Client: What surface does this minibinder cover on its target, a bacterial Cupin 2 domain-containing protein?

The target: MNNSGNLFSAIPGSLPEELFEELMAGQGIKIERIVSKGHASPEGFWYDQPENEWVLVVKGAAKLRLWGEDEPVTLSAGSYINLPAHVKHRVEWTTEEEETIWLAIFY

The 74-residue starting binder: RREEIARRMFEIEERLAELAEEYPGERVYIPLAFYILKDGKLGAEVRASSNDAEVALELQRRAKEIIEEVLAEQ

Consultant: It covers strands and loops where hydrophobic side chains, including the target's Leu19, Phe20 and Phe45, lie among glutamates. All structures and binding changes here are predictions, not measurements. Each mutant is compared with the baseline, the best design so far.

Client: Does A53S/Q60R impair binding?

Consultant: Yes, predicted binding is severely impaired. In the binder's second helix, Ala53 rests against target Leu19 and Gln60 against target Glu17. The mutant has no reliable placement. Serine may suit the leucine less well than alanine does, but either mutation could be responsible.

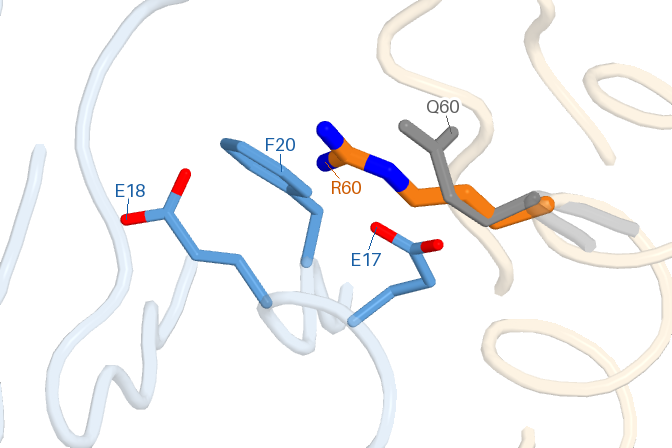
Q60R is shown near target Glu17, Glu18 and Phe20, with the old side chain gray, the new one orange and target residues blue. Each close-up shows one of several predicted models, with close polar atoms joined by dashes; the text counts only contacts that most of the models share.

Client: Quick question: does R47W make it bind better?

Consultant: No, it is predicted to bind far worse. The binder's loop residue Arg47 lies against target Phe20 and forms a salt bridge with target Glu32. Tryptophan cannot pair charges, which may be why no dependable complex emerges.

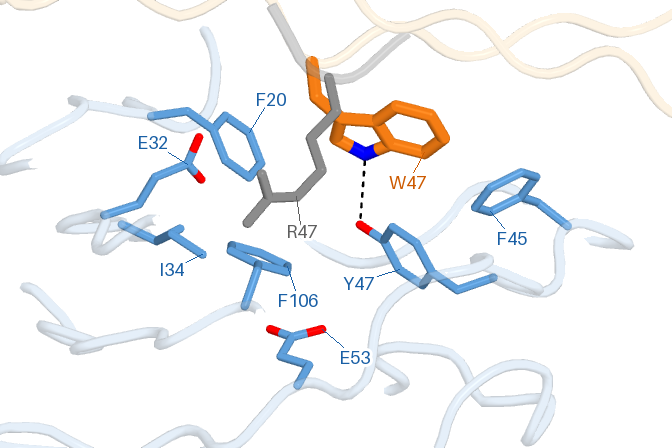
R47W is shown with target Phe20, Glu32, Phe45 and Tyr47.

Client: Assess whether S50R/N51Y damages binding.

Consultant: It does; modelled binding suffers greatly. The binder's loop residue Ser50 makes backbone-to-backbone hydrogen bonds with target Phe20 and Glu22, while its neighbour Asn51 only grazes the target. The mutant's position is uncertain; two bulky side chains may hinder that close backbone approach.

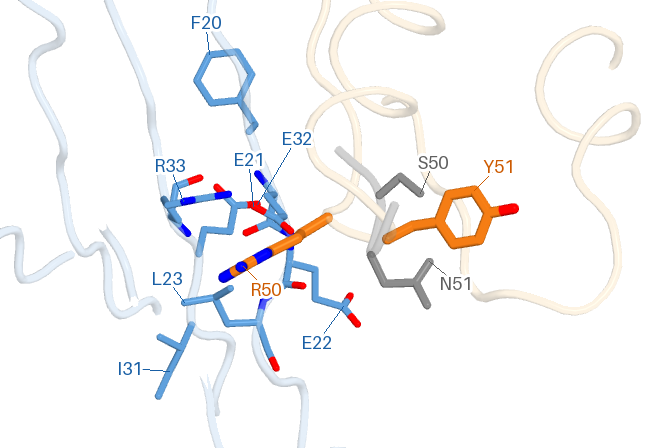
S50R/N51Y is overlaid on the baseline pose near target Phe20, Glu21 and Glu22.

Client: Could you check whether E45R gives the target a stronger partner?

Consultant: No, a much weaker one is predicted. Glu45, on the binder's second strand, sits against target Pro42 and Phe45. Arginine keeps both contacts and adds a salt bridge to target Glu18, so the contacts don't explain the loss.

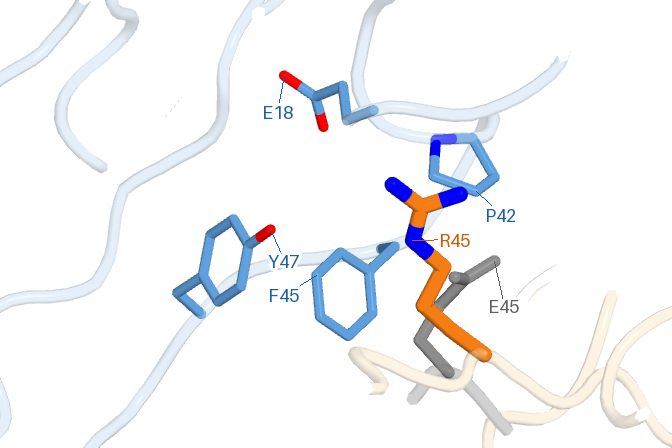
E45R is shown with target Glu18, Pro42, Phe45 and Tyr47.

Client: Any binding benefit from A56V?

Consultant: None. It's a large predicted liability. Ala56, in the binder's second helix, just brushes target Leu19 and Phe20. With valine, the binder cannot be placed reliably. Room may be limited, or the branched side chain may suit the helix poorly.

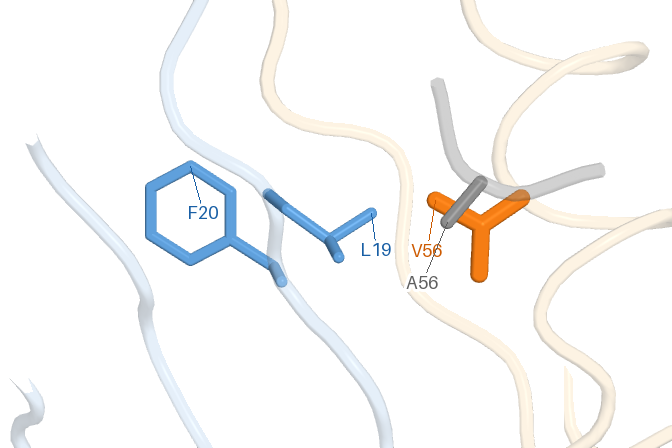
A56V is shown beside target Leu19 and Phe20.

Client: Would A56Y/R61S likely compromise the binder's hold?

Consultant: Yes, the hold is expected to weaken sharply, and the bound arrangement is unclear. Binder Arg61 only skims target Glu17. Tyrosine at binder position 56 may crowd target Leu19 and Phe20, which would fit the valine result, though its effect isn't isolated.

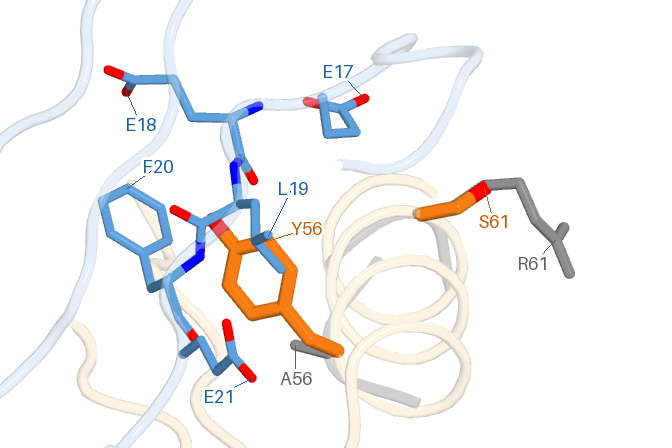
A56Y/R61S is overlaid on the baseline pose near target Glu17, Leu19 and Phe20.

Client: Does Y35M/L57K impair binding?

Consultant: Yes, computed binding is heavily impaired. Tyr35, on the binder's first strand, covers target Gly44 and Phe45, while its helical Leu57 nestles among target Pro12, Leu15, Glu17 and Leu19. The new contacts are uncertain. Losing a ring or putting charge into a largely hydrophobic patch could each hurt.

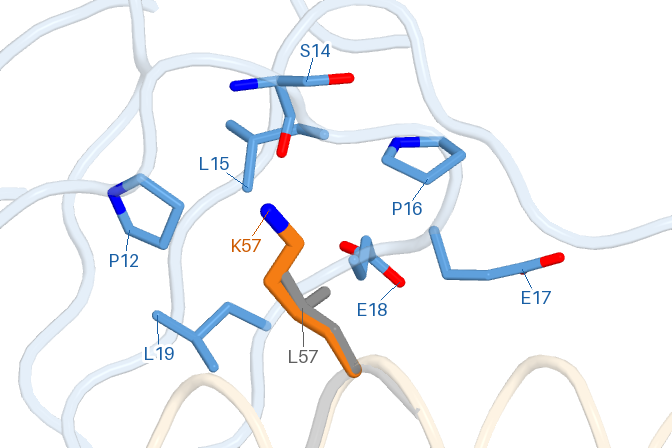
L57K is overlaid on the baseline pose near target Pro12, Leu15, Glu17 and Leu19.

Client: Does R47Q make it bind better?

Consultant: No, predicted binding is far worse, with no trustworthy placement. Glutamine is polar but shorter than arginine and neutral. Like the tryptophan result, this suggests that the salt bridge to target Glu32 matters.

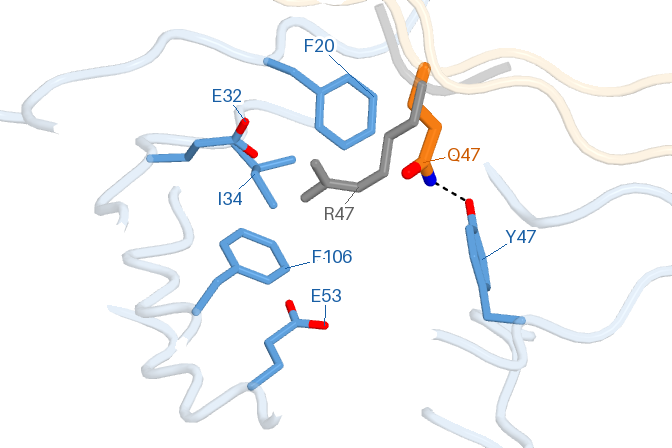
R47Q is shown with target Phe20, Glu32 and Tyr47.

Client: Assess whether R47V/S49M damages binding.

Consultant: It does; predicted binding suffers badly. Binder Arg47 and Ser49 both lean on target Phe20, and their hydrophobic replacements yield no convincing complex. Losing the charge pair with target Glu32 is a plausible cause; methionine's share is unknown.

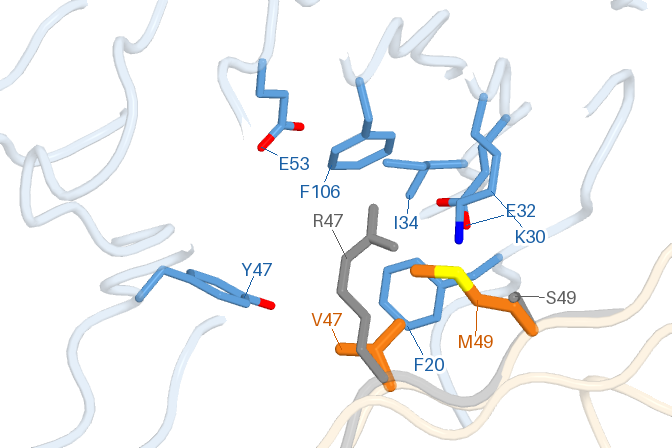
R47V/S49M is overlaid on the baseline pose near target Phe20, Lys30 and Glu32.

Client: Does A56V/R61E give the target a stronger partner than the baseline?

Consultant: No, a far weaker one in the model, with its position unresolved. Glutamate at binder position 61 might repel target Glu17, but A56V alone already brings a large loss. The starting design remains the baseline.

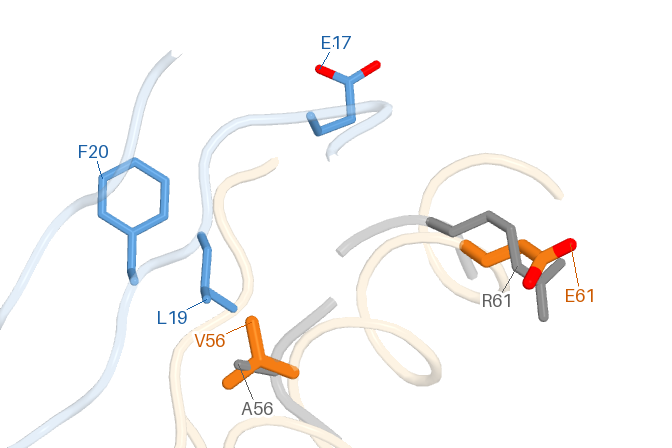
A56V/R61E is shown with target Glu17, Leu19 and Phe20.

Client: Any binding benefit from E45H?

Consultant: Yes, a predicted benefit. Histidine keeps glutamate's contacts with target Pro42 and Phe45 and also reaches target Tyr47, although binder Ala33 eases off target Phe45. A compact, mostly neutral ring may fit this aromatic patch better than charged glutamate or arginine. E45H joins the baseline.

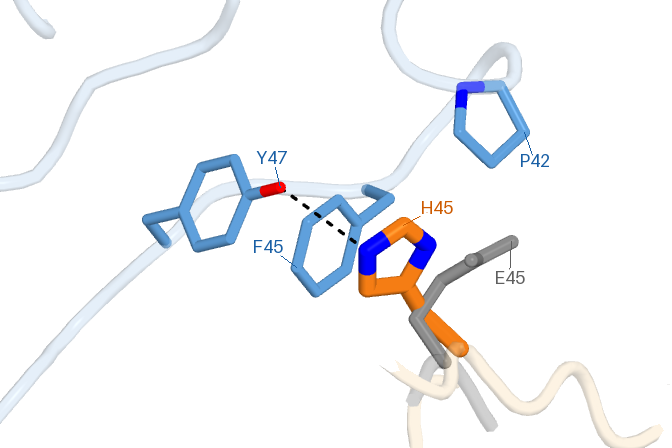
E45H is shown with target Pro42, Phe45 and Tyr47.

Client: Would Y35A likely compromise the hold?

Consultant: Yes, a much looser hold is predicted. Binder Tyr35 spans target Gly44 and Phe45, whereas alanine reaches only Phe45. The broad ring probably covers this loop in a way a methyl group cannot.

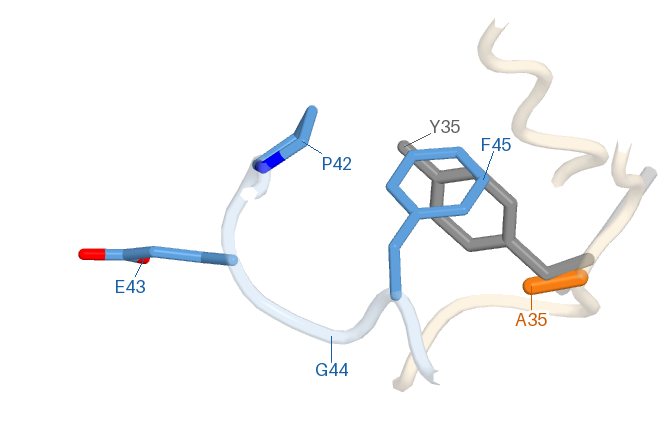
Y35A is shown beside the target loop from Pro42 to Phe45.

Client: Does A33Q/Q60N impair binding?

Consultant: No, it improves predicted binding. Ala33, on the binder's first strand, hardly reaches target Phe45. Glutamine lies against target Phe45, Tyr47 and Asp48 and hydrogen-bonds to the backbone of target Trp46 and Asp48. Binder Asn60 meets target Glu17, as Gln60 does. The new hydrogen bonds are a plausible explanation, but neither mutation is tested alone. Both join the baseline.

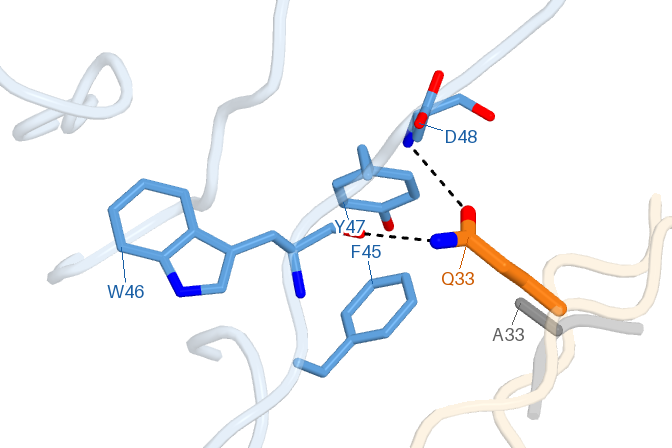
A33Q is shown with target Phe45, Trp46, Tyr47 and Asp48.

Client: Quick question: does H45R/L57Q make it bind better?

Consultant: No, it binds far worse in the model. Arginine trades histidine's contact with target Tyr47 for a salt bridge to target Glu18. Glutamine keeps target Pro12 and hydrogen-bonds to the backbone of target Ser14, but loses leucine's contacts with target Leu15 and Leu19. Binder Ser49 gains a hydrogen bond to target Glu32. These polar gains apparently cannot replace the lost packing.

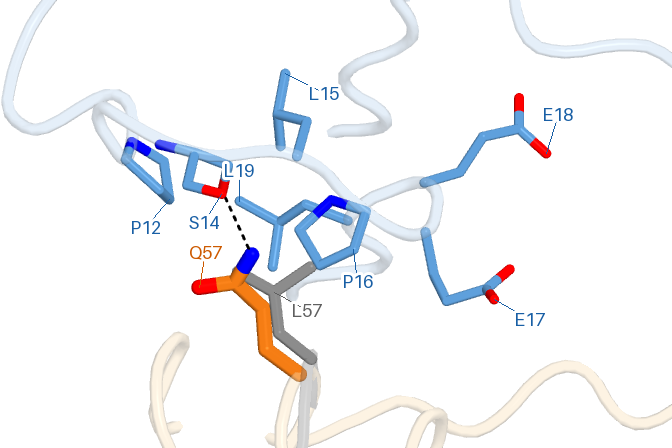
L57Q is shown with target Pro12, Ser14, Leu15 and Leu19.

Client: Assess whether A48Y/S50A damages binding.

Consultant: It does; computed binding suffers. In the binder's loop, Tyr48 only grazes target Phe20, like the alanine it replaces, and Ala50 preserves the backbone hydrogen bonds. Elsewhere, binder Arg27 loses its salt bridge and packing with target Glu22, and binder Asn60 leaves target Glu17. Those losses may outweigh new contacts with target Lys30, Glu32 and Pro50.

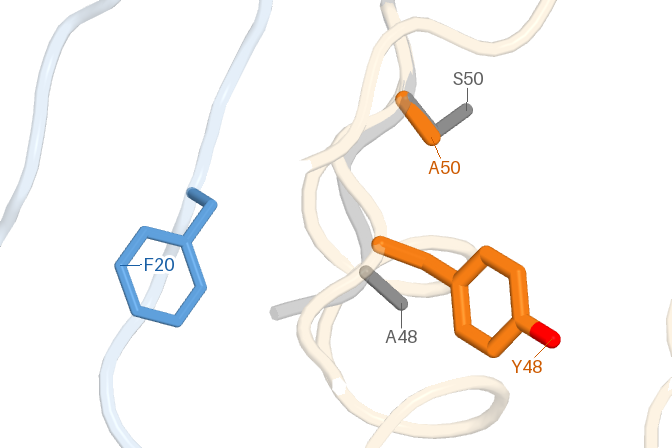
A48Y/S50A is shown beside target Phe20.

Client: Could you check whether R47F/A48I gives the target a stronger partner?

Consultant: No, a weaker one is predicted. Phenylalanine keeps arginine's contacts with target Phe20 and Tyr47 and adds target Phe45, but gives up the salt bridge to target Glu32. Binder Ile48 scarcely meets target Phe20, and binder His45 loses target Tyr47. New contacts from binder Tyr29 to target Lys30 and binder Ser49 to target Glu32 seem insufficient to compensate.

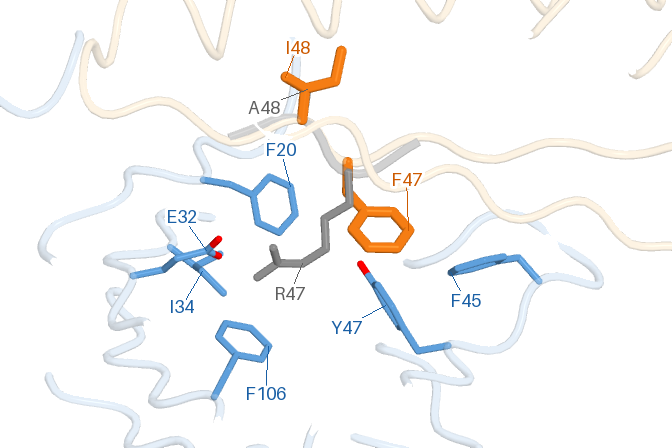
R47F/A48I is shown with target Phe20, Glu32, Phe45 and Tyr47.

Client: Which design is best overall?

Consultant: The one carrying A33Q/E45H/Q60N. It is predicted to bind far better than the start, with a confidently modelled interface.

Its sequence: RREEIARRMFEIEERLAELAEEYPGERVYIPLQFYILKDGKLGAHVRASSNDAEVALELNRRAKEIIEEVLAEQ

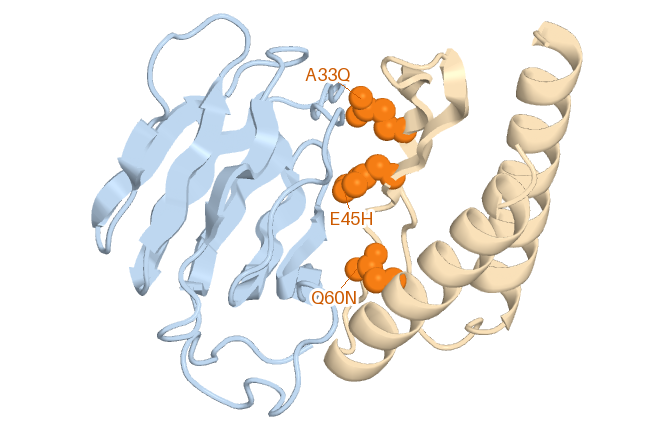
The final complex is shown with the target pale blue, the binder pale orange and the A33Q/E45H/Q60N side chains as orange spheres.

Client: So what does this target want from a binder?

Consultant: At the target's loop from Pro42 to Asp48, the predictions favor rings, namely binder Tyr35 and His45. They also favor binder Gln33, whose amide can bond to that loop's backbone, though its benefit is seen only together with Asn60.

Along the target's strands, they favor a long, positive side chain at binder position 47, where arginine pairs with target Glu32, and a backbone at position 50 that bonds to target Phe20 and Glu22. The binder's helix does best with small Ala53 and Ala56 near target Leu19, and hydrophobic Leu57 against target Pro12, Leu15 and Leu19. Binder Arg27 and Lys64 add salt bridges to target Glu22 and Glu17, though neither is tested by mutation.

The predictions argue against replacing the binder's Arg47, trimming Tyr35, enlarging Ala56 or placing arginine at 45. Paired mutations also caution against polar residues at 57 and bulk at 48 through 51. Even on this acidic surface, an extra salt bridge does not guarantee better predicted binding.